# A two-helix minibinder against a Nonomuraea reductase-like protein

A tryptophan on a helix is the landmark of this site on an NADPH-dependent FMN reductase-like domain-containing protein from Nonomuraea. Nearby lie a methionine, a tyrosine, several charged side chains and a stretch of strand. All structures and effects on binding described here were computed, and none was measured.

Target sequence: MKIIGIAASLHAGSFITRLLDAAGGELPPGVGFEVWRGLGEIPAYRPGPVPAAARDLVTLVAGGDAVLLTAPEHSLLPVELTHALDWMAAREGLSGKHVAVMSASARACGAMWAQAELYKQLLGAGAVVMGAELVISPTWPHFDEAGRLAAPGLRTQVRNVIRQLCPAEMMEPALSL

Starting binder, 74 residues: DRERERERERTKRQIDRAFDRLFDKLRELRDAEDRLDRDPGDEDIRREVRRLKQESRELLRELRALIKRYNRQQ

Structure prediction before any mutation:
Amino acid sequence: MKIIGIAASLHAGSFITRLLDAAGGELPPGVGFEVWRGLGEIPAYRPGPVPAAARDLVTLVAGGDAVLLTAPEHSLLPVELTHALDWMAAREGLSGKHVAVMSASARACGAMWAQAELYKQLLGAGAVVMGAELVISPTWPHFDEAGRLAAPGLRTQVRNVIRQLCPAEMMEPALSL
Amino acid sequence: DRERERERERTKRQIDRAFDRLFDKLRELRDAEDRLDRDPGDEDIRREVRRLKQESRELLRELRALIKRYNRQQ
Repeated sequence: MKIIGIAASLHAGSFITRLLDAAGGELPPGVGFEVWRGLGEIPAYRPGPVPAAARDLVTLVAGGDAVLLTAPEHSLLPVELTHALDWMAAREGLSGKHVAVMSASARACGAMWAQAELYKQLLGAGAVVMGAELVISPTWPHFDEAGRLAAPGLRTQVRNVIRQLCPAEMMEPALSL
Repeated sequence: DRERERERERTKRQIDRAFDRLFDKLRELRDAEDRLDRDPGDEDIRREVRRLKQESRELLRELRALIKRYNRQQ
């Protein structure tokens, strides 16, 4: 199984980018993880030749079993994410694809609003949407020095989203004890 | 068939209404959270924010259930 990671941020050091990379470290053994980093290069959708960044996105997602998307609160969603989703929709790249959205904010309204906005766009592209809004503490350290999740509540929420993402691929026969 | 298609269209309309209800509730929650930021010690506002969060989560859960149904109706 391979999961494709997308962070809805143009900044490599952003909380959302760090959250995505840390979430990759929480995946079960044997699950592949590959991050698409072309968000800043993707142009607005237009009919005609497919630019390299859009082709790379579509190809990468097609080779993956599912998508893990991290997003800021609704007011901070970059327009480039809408561009990426438009290219994917035009190429049916998300049709039937499982997409888990982690929308993170210090405020519940911002996180839930981002969740809803992305569900609407992803549903329009034919995706099977899941995930959770994450309300993060402004005062607790979220990551350790190695970039792993340090906040106990955040780690639990991330693991709960991972369990949603691939229930069929992660199901194992229960052993009666 | 035509019955399956009609059911899918009904579910899509329910989803559209569910988005509208959720966005309306989230605007209420945003406004309440803004008021709480201005007066953090107000217990009435704090209770209102808790209620609006709970209602918003319930609407989001309902939306997710409708989306699941819609996807099964292909």

Binder helix 1 laid F19, L22, F23 and L26 along the target helix bearing M112, W113, A116 and Y119. Helix 2 ran from the target's A108 toward its V128, V129 and E133. Each variant was made from, and compared with, the best design so far, called the reference. Swaps always name binder residues.

## The central leucine and its polar surroundings

L26V was predicted to bind far worse than the starting design. Leucine in helix 1 had rested against the target's M112 and W113, whereas valine touched C109 and W113 but missed M112. Across the interface, binder L60 and R64 lost interactions with target Y119. Valine is shorter and less suited to helices, so it probably filled this central space poorly.

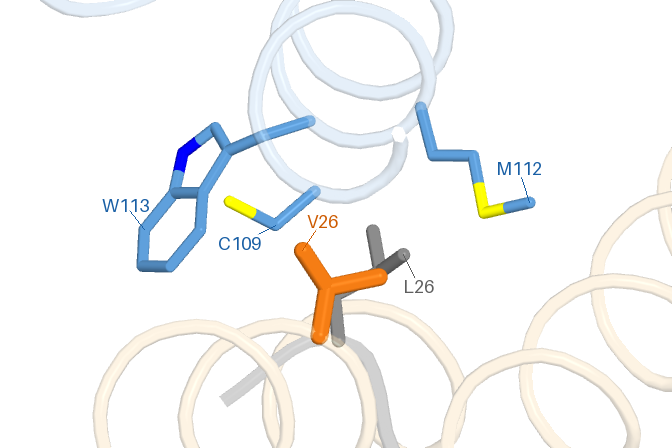
L26V beside target C109, M112 and W113, with the old side chain gray, the new one orange and target residues blue. Here and below, any dashes link polar atoms that lie close in one sampled model; the discussion ignores those that don't recur across predictions.

The double swap E33I/N71L also brought a large predicted loss. In helix 1, E33 had lain against target C109 and formed a salt bridge with R107, which isoleucine only grazed. At the far end of helix 2, leucine kept the asparagine's contact with target V128, but binder I67 lost V129. Both swaps replaced polar groups at the margins with hydrocarbon, and their effects could not be separated.

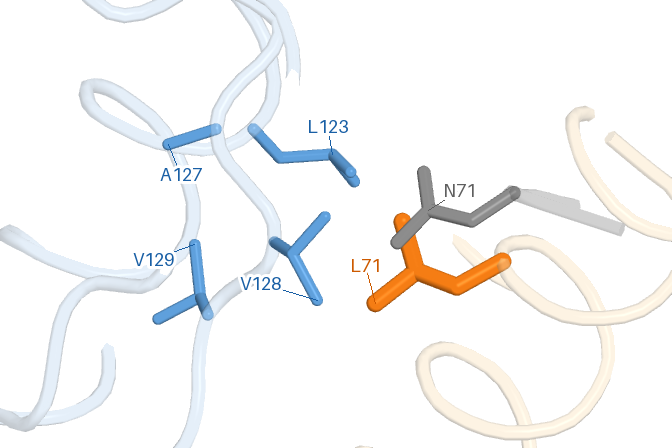
N71L near target L123, A127, V128 and V129.

D34N/R64Y ranked worse. D34 of helix 1 had paired with target R107, while the asparagine found no steady partner. R64 of helix 2 had hydrogen-bonded to target Y119 and the G131 backbone and formed a salt bridge with E133. Tyrosine gave up those bonds, leaned on Y119 and bonded to Q115 instead, apparently too little compensation for the combined changes.

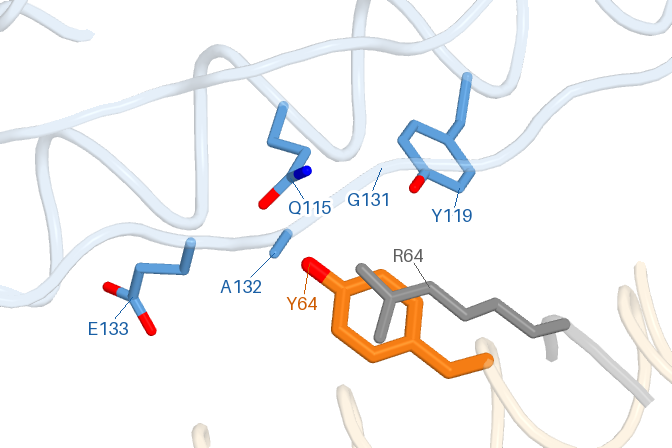
R64Y among target Q115, Y119, G131, A132 and E133.

## The flank near A108 and M112

D37E/K53T ranked better and became the reference. D37, on helix 1, had only brushed target R107, and glutamate made no lasting contact. K53, on helix 2, had lain against target A108, whereas threonine lightly touched A108 and M112. Removing a positive charge near R107 might have helped, but the contacts did not explain the gain, and neither swap was tested alone.

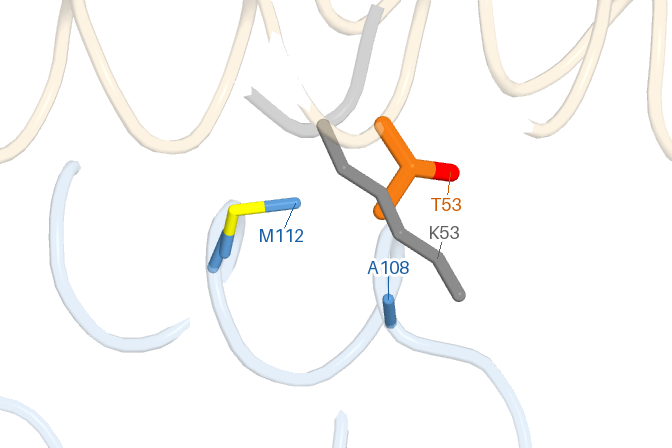
K53T beside target A108 and M112.

S56Q was expected to reduce affinity. Both serine and glutamine at this helix 2 position met target M112, but with glutamine, binder L26 lost a contact with C109 that it had in the reference. The longer polar side chain may have crowded the packing around the methionine.

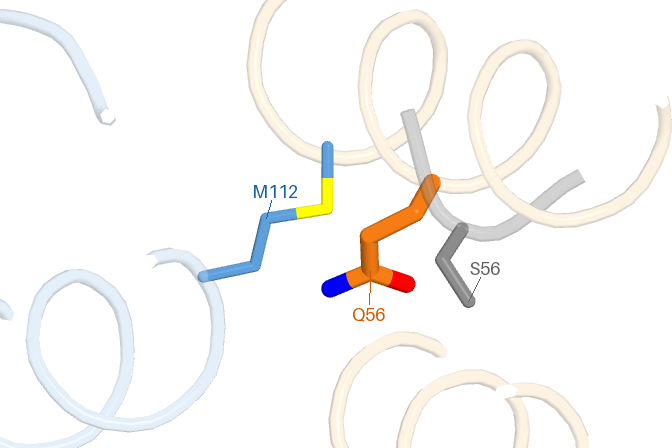
S56Q next to target M112.

R50E left the ranking about the same and was not kept. Neither side chain at this helix 2 position had a steady contact with the target, which probably explains why even a charge reversal was tolerated.

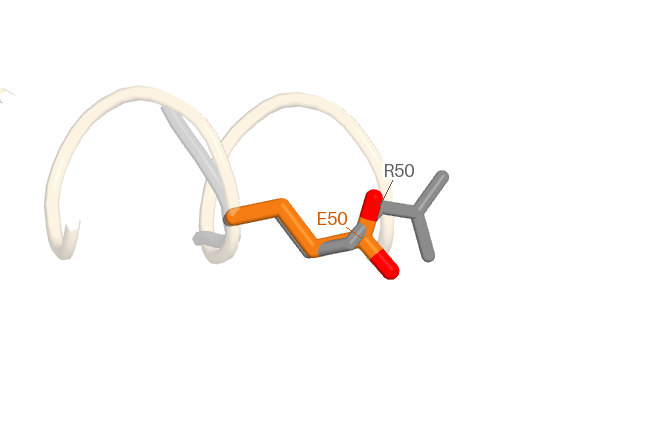
R50E, with no target residue close enough to be drawn.

## Around Y119 and L123

D34Q/L63F gave a predicted loss. Glutamine dropped the salt bridge between position 34 and target R107. In helix 2, L63 had only skimmed target Y119, while phenylalanine pressed against A116 and Y119. Binder D16 gained a salt bridge with K120, but F19 lost Y119 and L123. The new ring may have competed with F19 for the same surface, so that added contact came at a neighbor's expense.

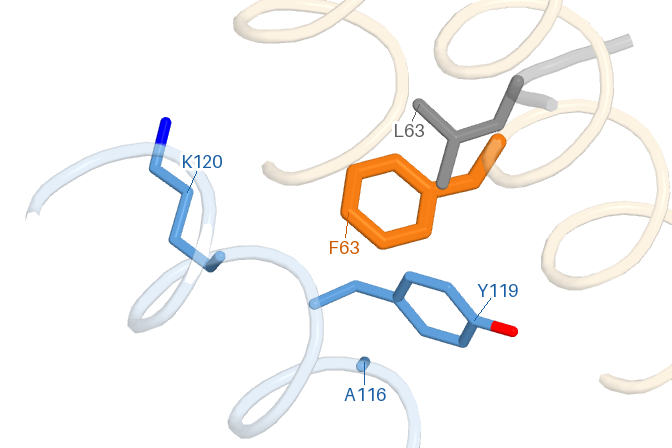
L63F against target A116, Y119 and K120.

F23H/R64T was predicted to bind worse. F23 of helix 1 had covered target W113, A116 and E117; histidine kept W113 and hydrogen-bonded to E117 but left A116. In this reference, R64 stretched along target Y119, G131, A132 and E133, and threonine reached only G131, with no salt bridge. Both swaps reduced coverage, so either could have been responsible.

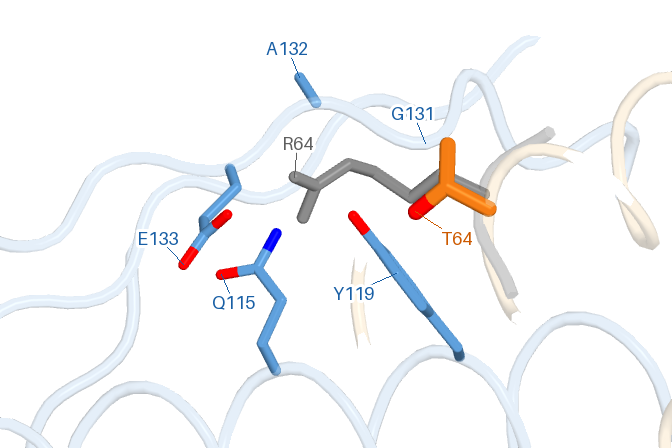
R64T near target Q115, Y119, G131, A132 and E133.

L29K/I67Y ranked far worse. L29 of helix 1 had sat against target C109, whereas lysine made only glancing contact with A108 and C109. I67 had bridged target Y119, L123 and V129. Tyrosine retained L123 and bonded to the A127 backbone, while binder N71 lost its hydrogen bond to the V129 backbone. A charge on a nonpolar patch and a bulky ring beside the strand were both plausible causes.

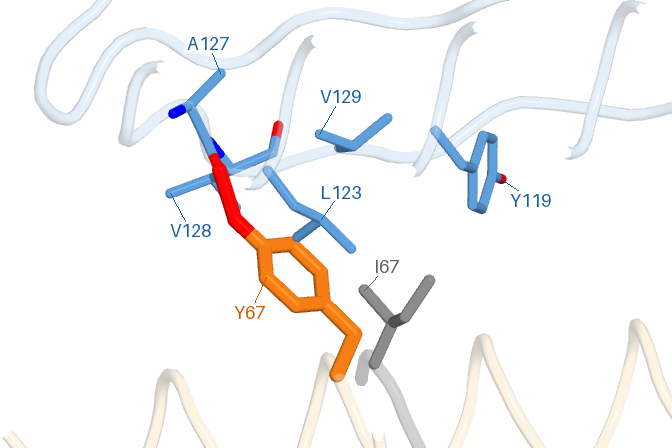
I67Y among target Y119, L123, A127, V128 and V129.

## Charged side chains and the strand

D34N alone made no clear difference to predicted binding, and the reference stayed. A hydrogen bond to target R107 replaced the salt bridge. The charge at position 34 thus seemed dispensable, which pointed toward tyrosine as the problem in D34N/R64Y, although that variant had a different background.

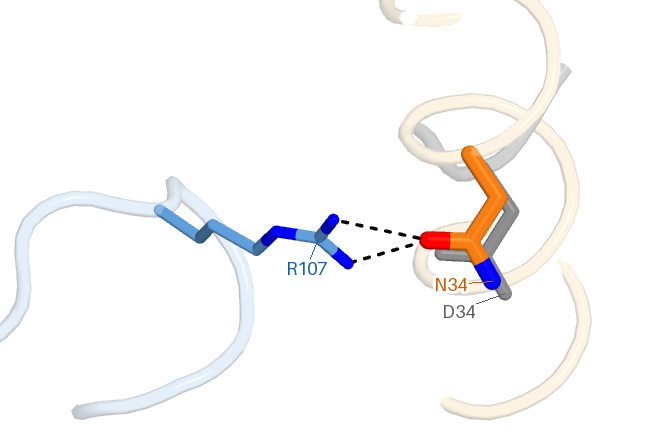
D34N beside target R107.

R64E was expected to enhance affinity and became the new reference. Arginine had formed a salt bridge with target E133; glutamate instead brought a like charge near it, while lying against Y119 and hydrogen-bonding to it. Binder R61, about a helical turn away, now paired with E133. The tyrosine bond and the new pairing probably outweighed the repulsion, showing why a charge swap must be judged together with its neighbors.

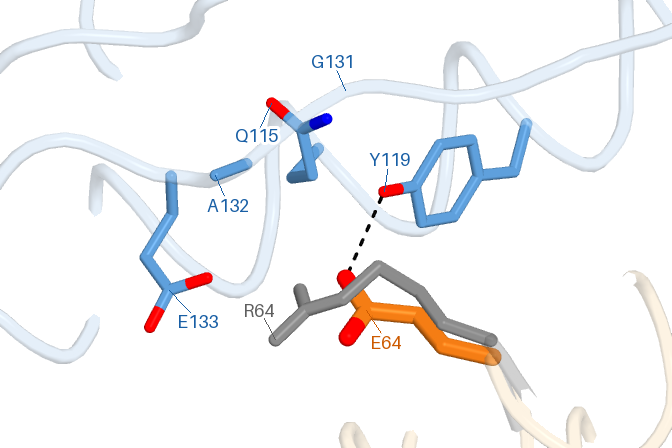
R64E among target Q115, Y119, G131, A132 and E133.

With I67N, the design ranked about the same, and isoleucine was retained. Asparagine gave up the contact with target Y119, stayed against L123 and hydrogen-bonded to the backbone of A127 and V129. An amide suits exposed backbone groups, so polar bonds may have made up for lost nonpolar contact.

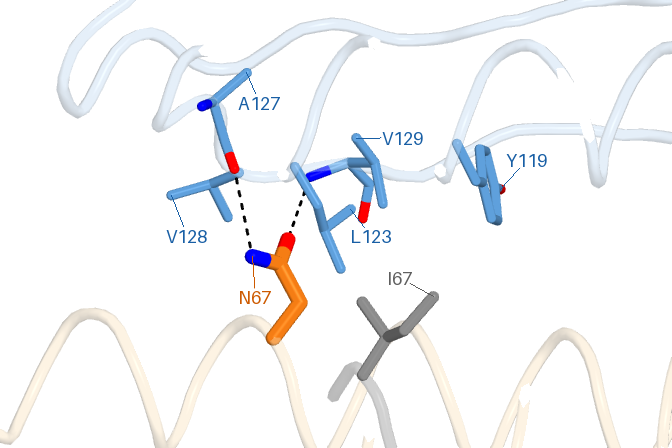
I67N near target Y119, L123, A127, V128 and V129.

R30S was likewise neutral in the predictions and was not adopted. The arginine on helix 1 had leaned on target W113, while serine scarcely reached C109 or W113. That contact apparently mattered little, perhaps because binder F23, L26 and R27 already surrounded the tryptophan.

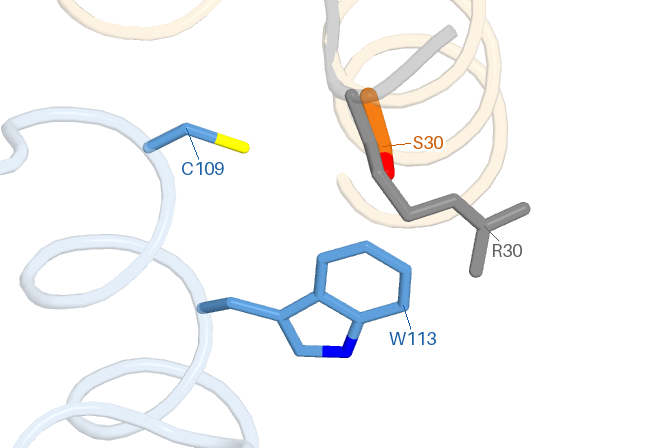
R30S beside target C109 and W113.

R30M/E64H produced a predicted loss. Methionine kept the contact with target W113 and added C109. Histidine preserved the hydrogen bond to Y119 and touched G131, but binder L60 and R61 both lost their interactions with E133. Since position 30 had tolerated serine, histidine was the likelier cause, and a bond to Y119 seemed insufficient by itself.

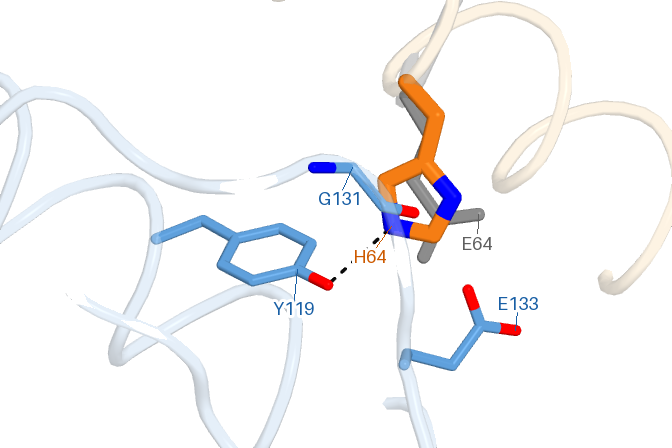
E64H near target Y119, G131 and E133.

## The nonpolar faces of the binder helices

L63K ranked far worse. Like leucine, lysine barely reached target Y119, and it also brushed G131. The larger changes were next door: binder L60 left Y119, E64 lost its hydrogen bond to it, and R61 lost its salt bridge with E133. L63 probably supported these neighbors from a nonpolar setting ill suited to a charge, despite making little direct contact.

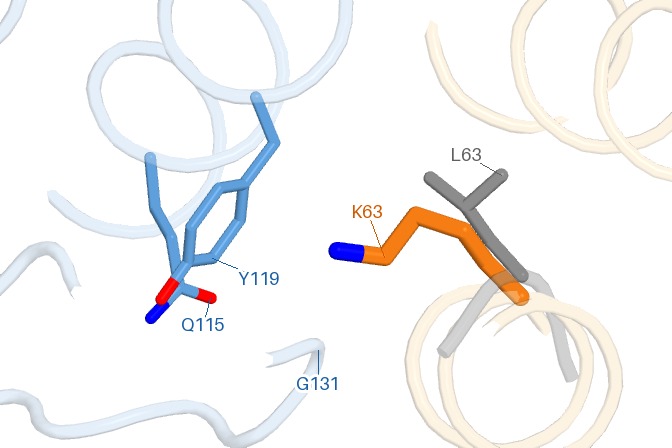
L63K near target Q115, Y119 and G131.

F19V/E64F was predicted to bind far worse. F19 of helix 1 had spanned target A116, Y119, K120 and L123, whereas valine only grazed K120. Phenylalanine at 64 lay against Y119 but could not hydrogen-bond to it, and the pairing of binder R61 with E133 vanished. The variant stripped both a broad nonpolar contact and a polar network, leaving their shares unknown.

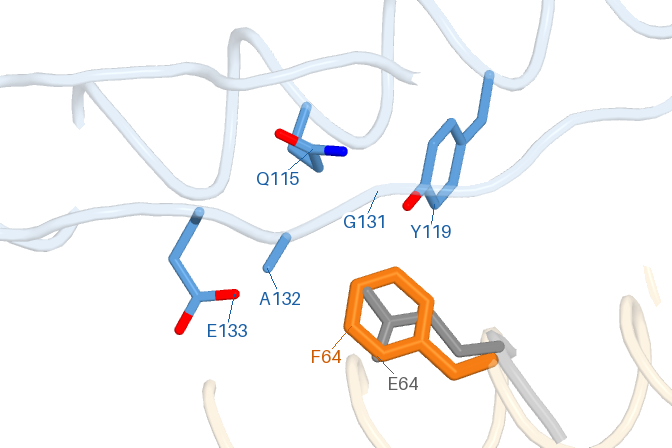
E64F among target Q115, Y119, G131, A132 and E133.

L22K/F23Y was expected to reduce affinity. Lysine abandoned the leucine's contact with target A116 for a salt bridge with E133. Tyrosine kept the phenylalanine's partners and added a hydrogen bond to E117, but binder F19 lost A116 and L123. The new polar bonds apparently did not repay the disturbed nonpolar packing.

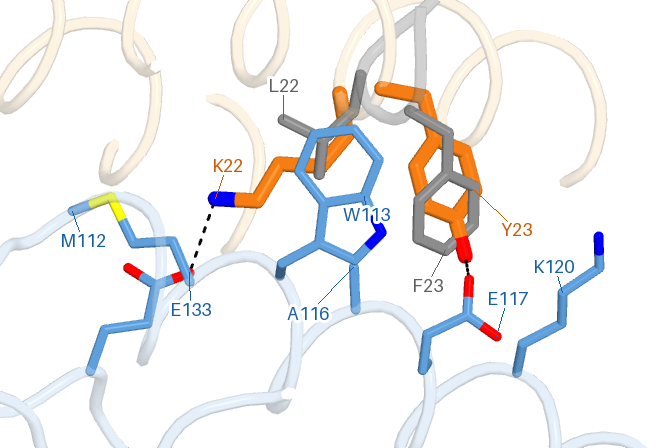
F23Y and L22K near target M112, W113, A116, E117, K120 and E133.

L29F/Y70L brought no clear predicted change and was not kept. Phenylalanine extended the reach of position 29 from target C109 to A108 and M112. Late in helix 2, leucine touched target L123 as lightly as tyrosine had. Wider contact gave no evident benefit in this pairing.

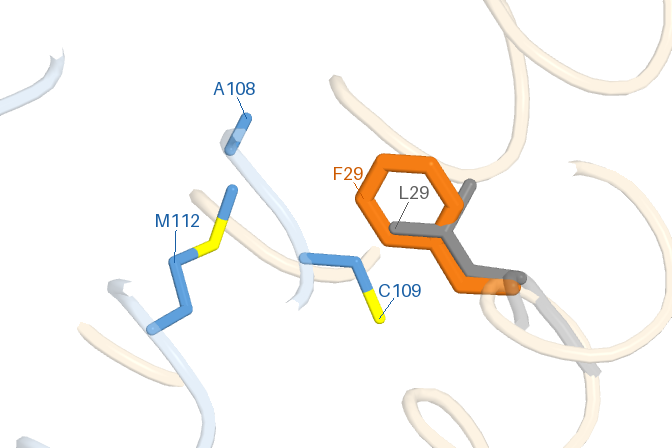
L29F against target A108, C109 and M112.

## The complete interface

The best design carried D37E/K53T/R64E. It ranked far better than the start, and its interface was predicted with confidence.

Final binder: DRERERERERTKRQIDRAFDRLFDKLRELRDAEDRLERDPGDEDIRREVRRLTQESRELLRELEALIKRYNRQQ

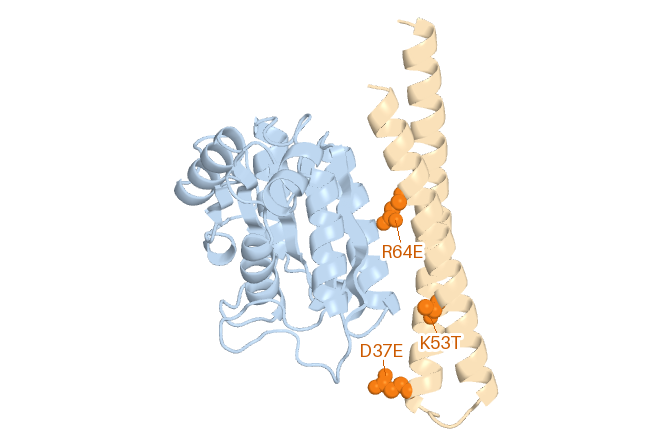
The final complex, with the target pale blue, the binder pale orange and side chains that differ from the start as orange spheres.

The predictions favor a continuous nonpolar face against the target helix. Binder L26 should remain large enough to span M112 and W113. F19, L22 and F23 cover the surface from W113 through A116 to L123, and L29 meets C109, although these positions were changed only in pairs. On helix 2, the models favor a small residue at 56 and L60 against M112 and Y119, with leucine at 63 in support.

Toward the strand, the preferred arrangement has glutamate at binder position 64 bonding to target Y119 and arginine at 61 pairing with E133. Position 67 accepts isoleucine or a backbone-bonding asparagine, with N71 beside V128 and V129. E37 and T53 are favored as a pair, while positions 30, 34 and 50 each tolerated a swap.

The predictions argue against shrinking L26, lengthening S56 to glutamine or putting lysine into the nonpolar face. Rings at 63, 64 or 67 appeared only in double variants that ranked worse, and they deserve caution because a new contact can cost the neighbors theirs.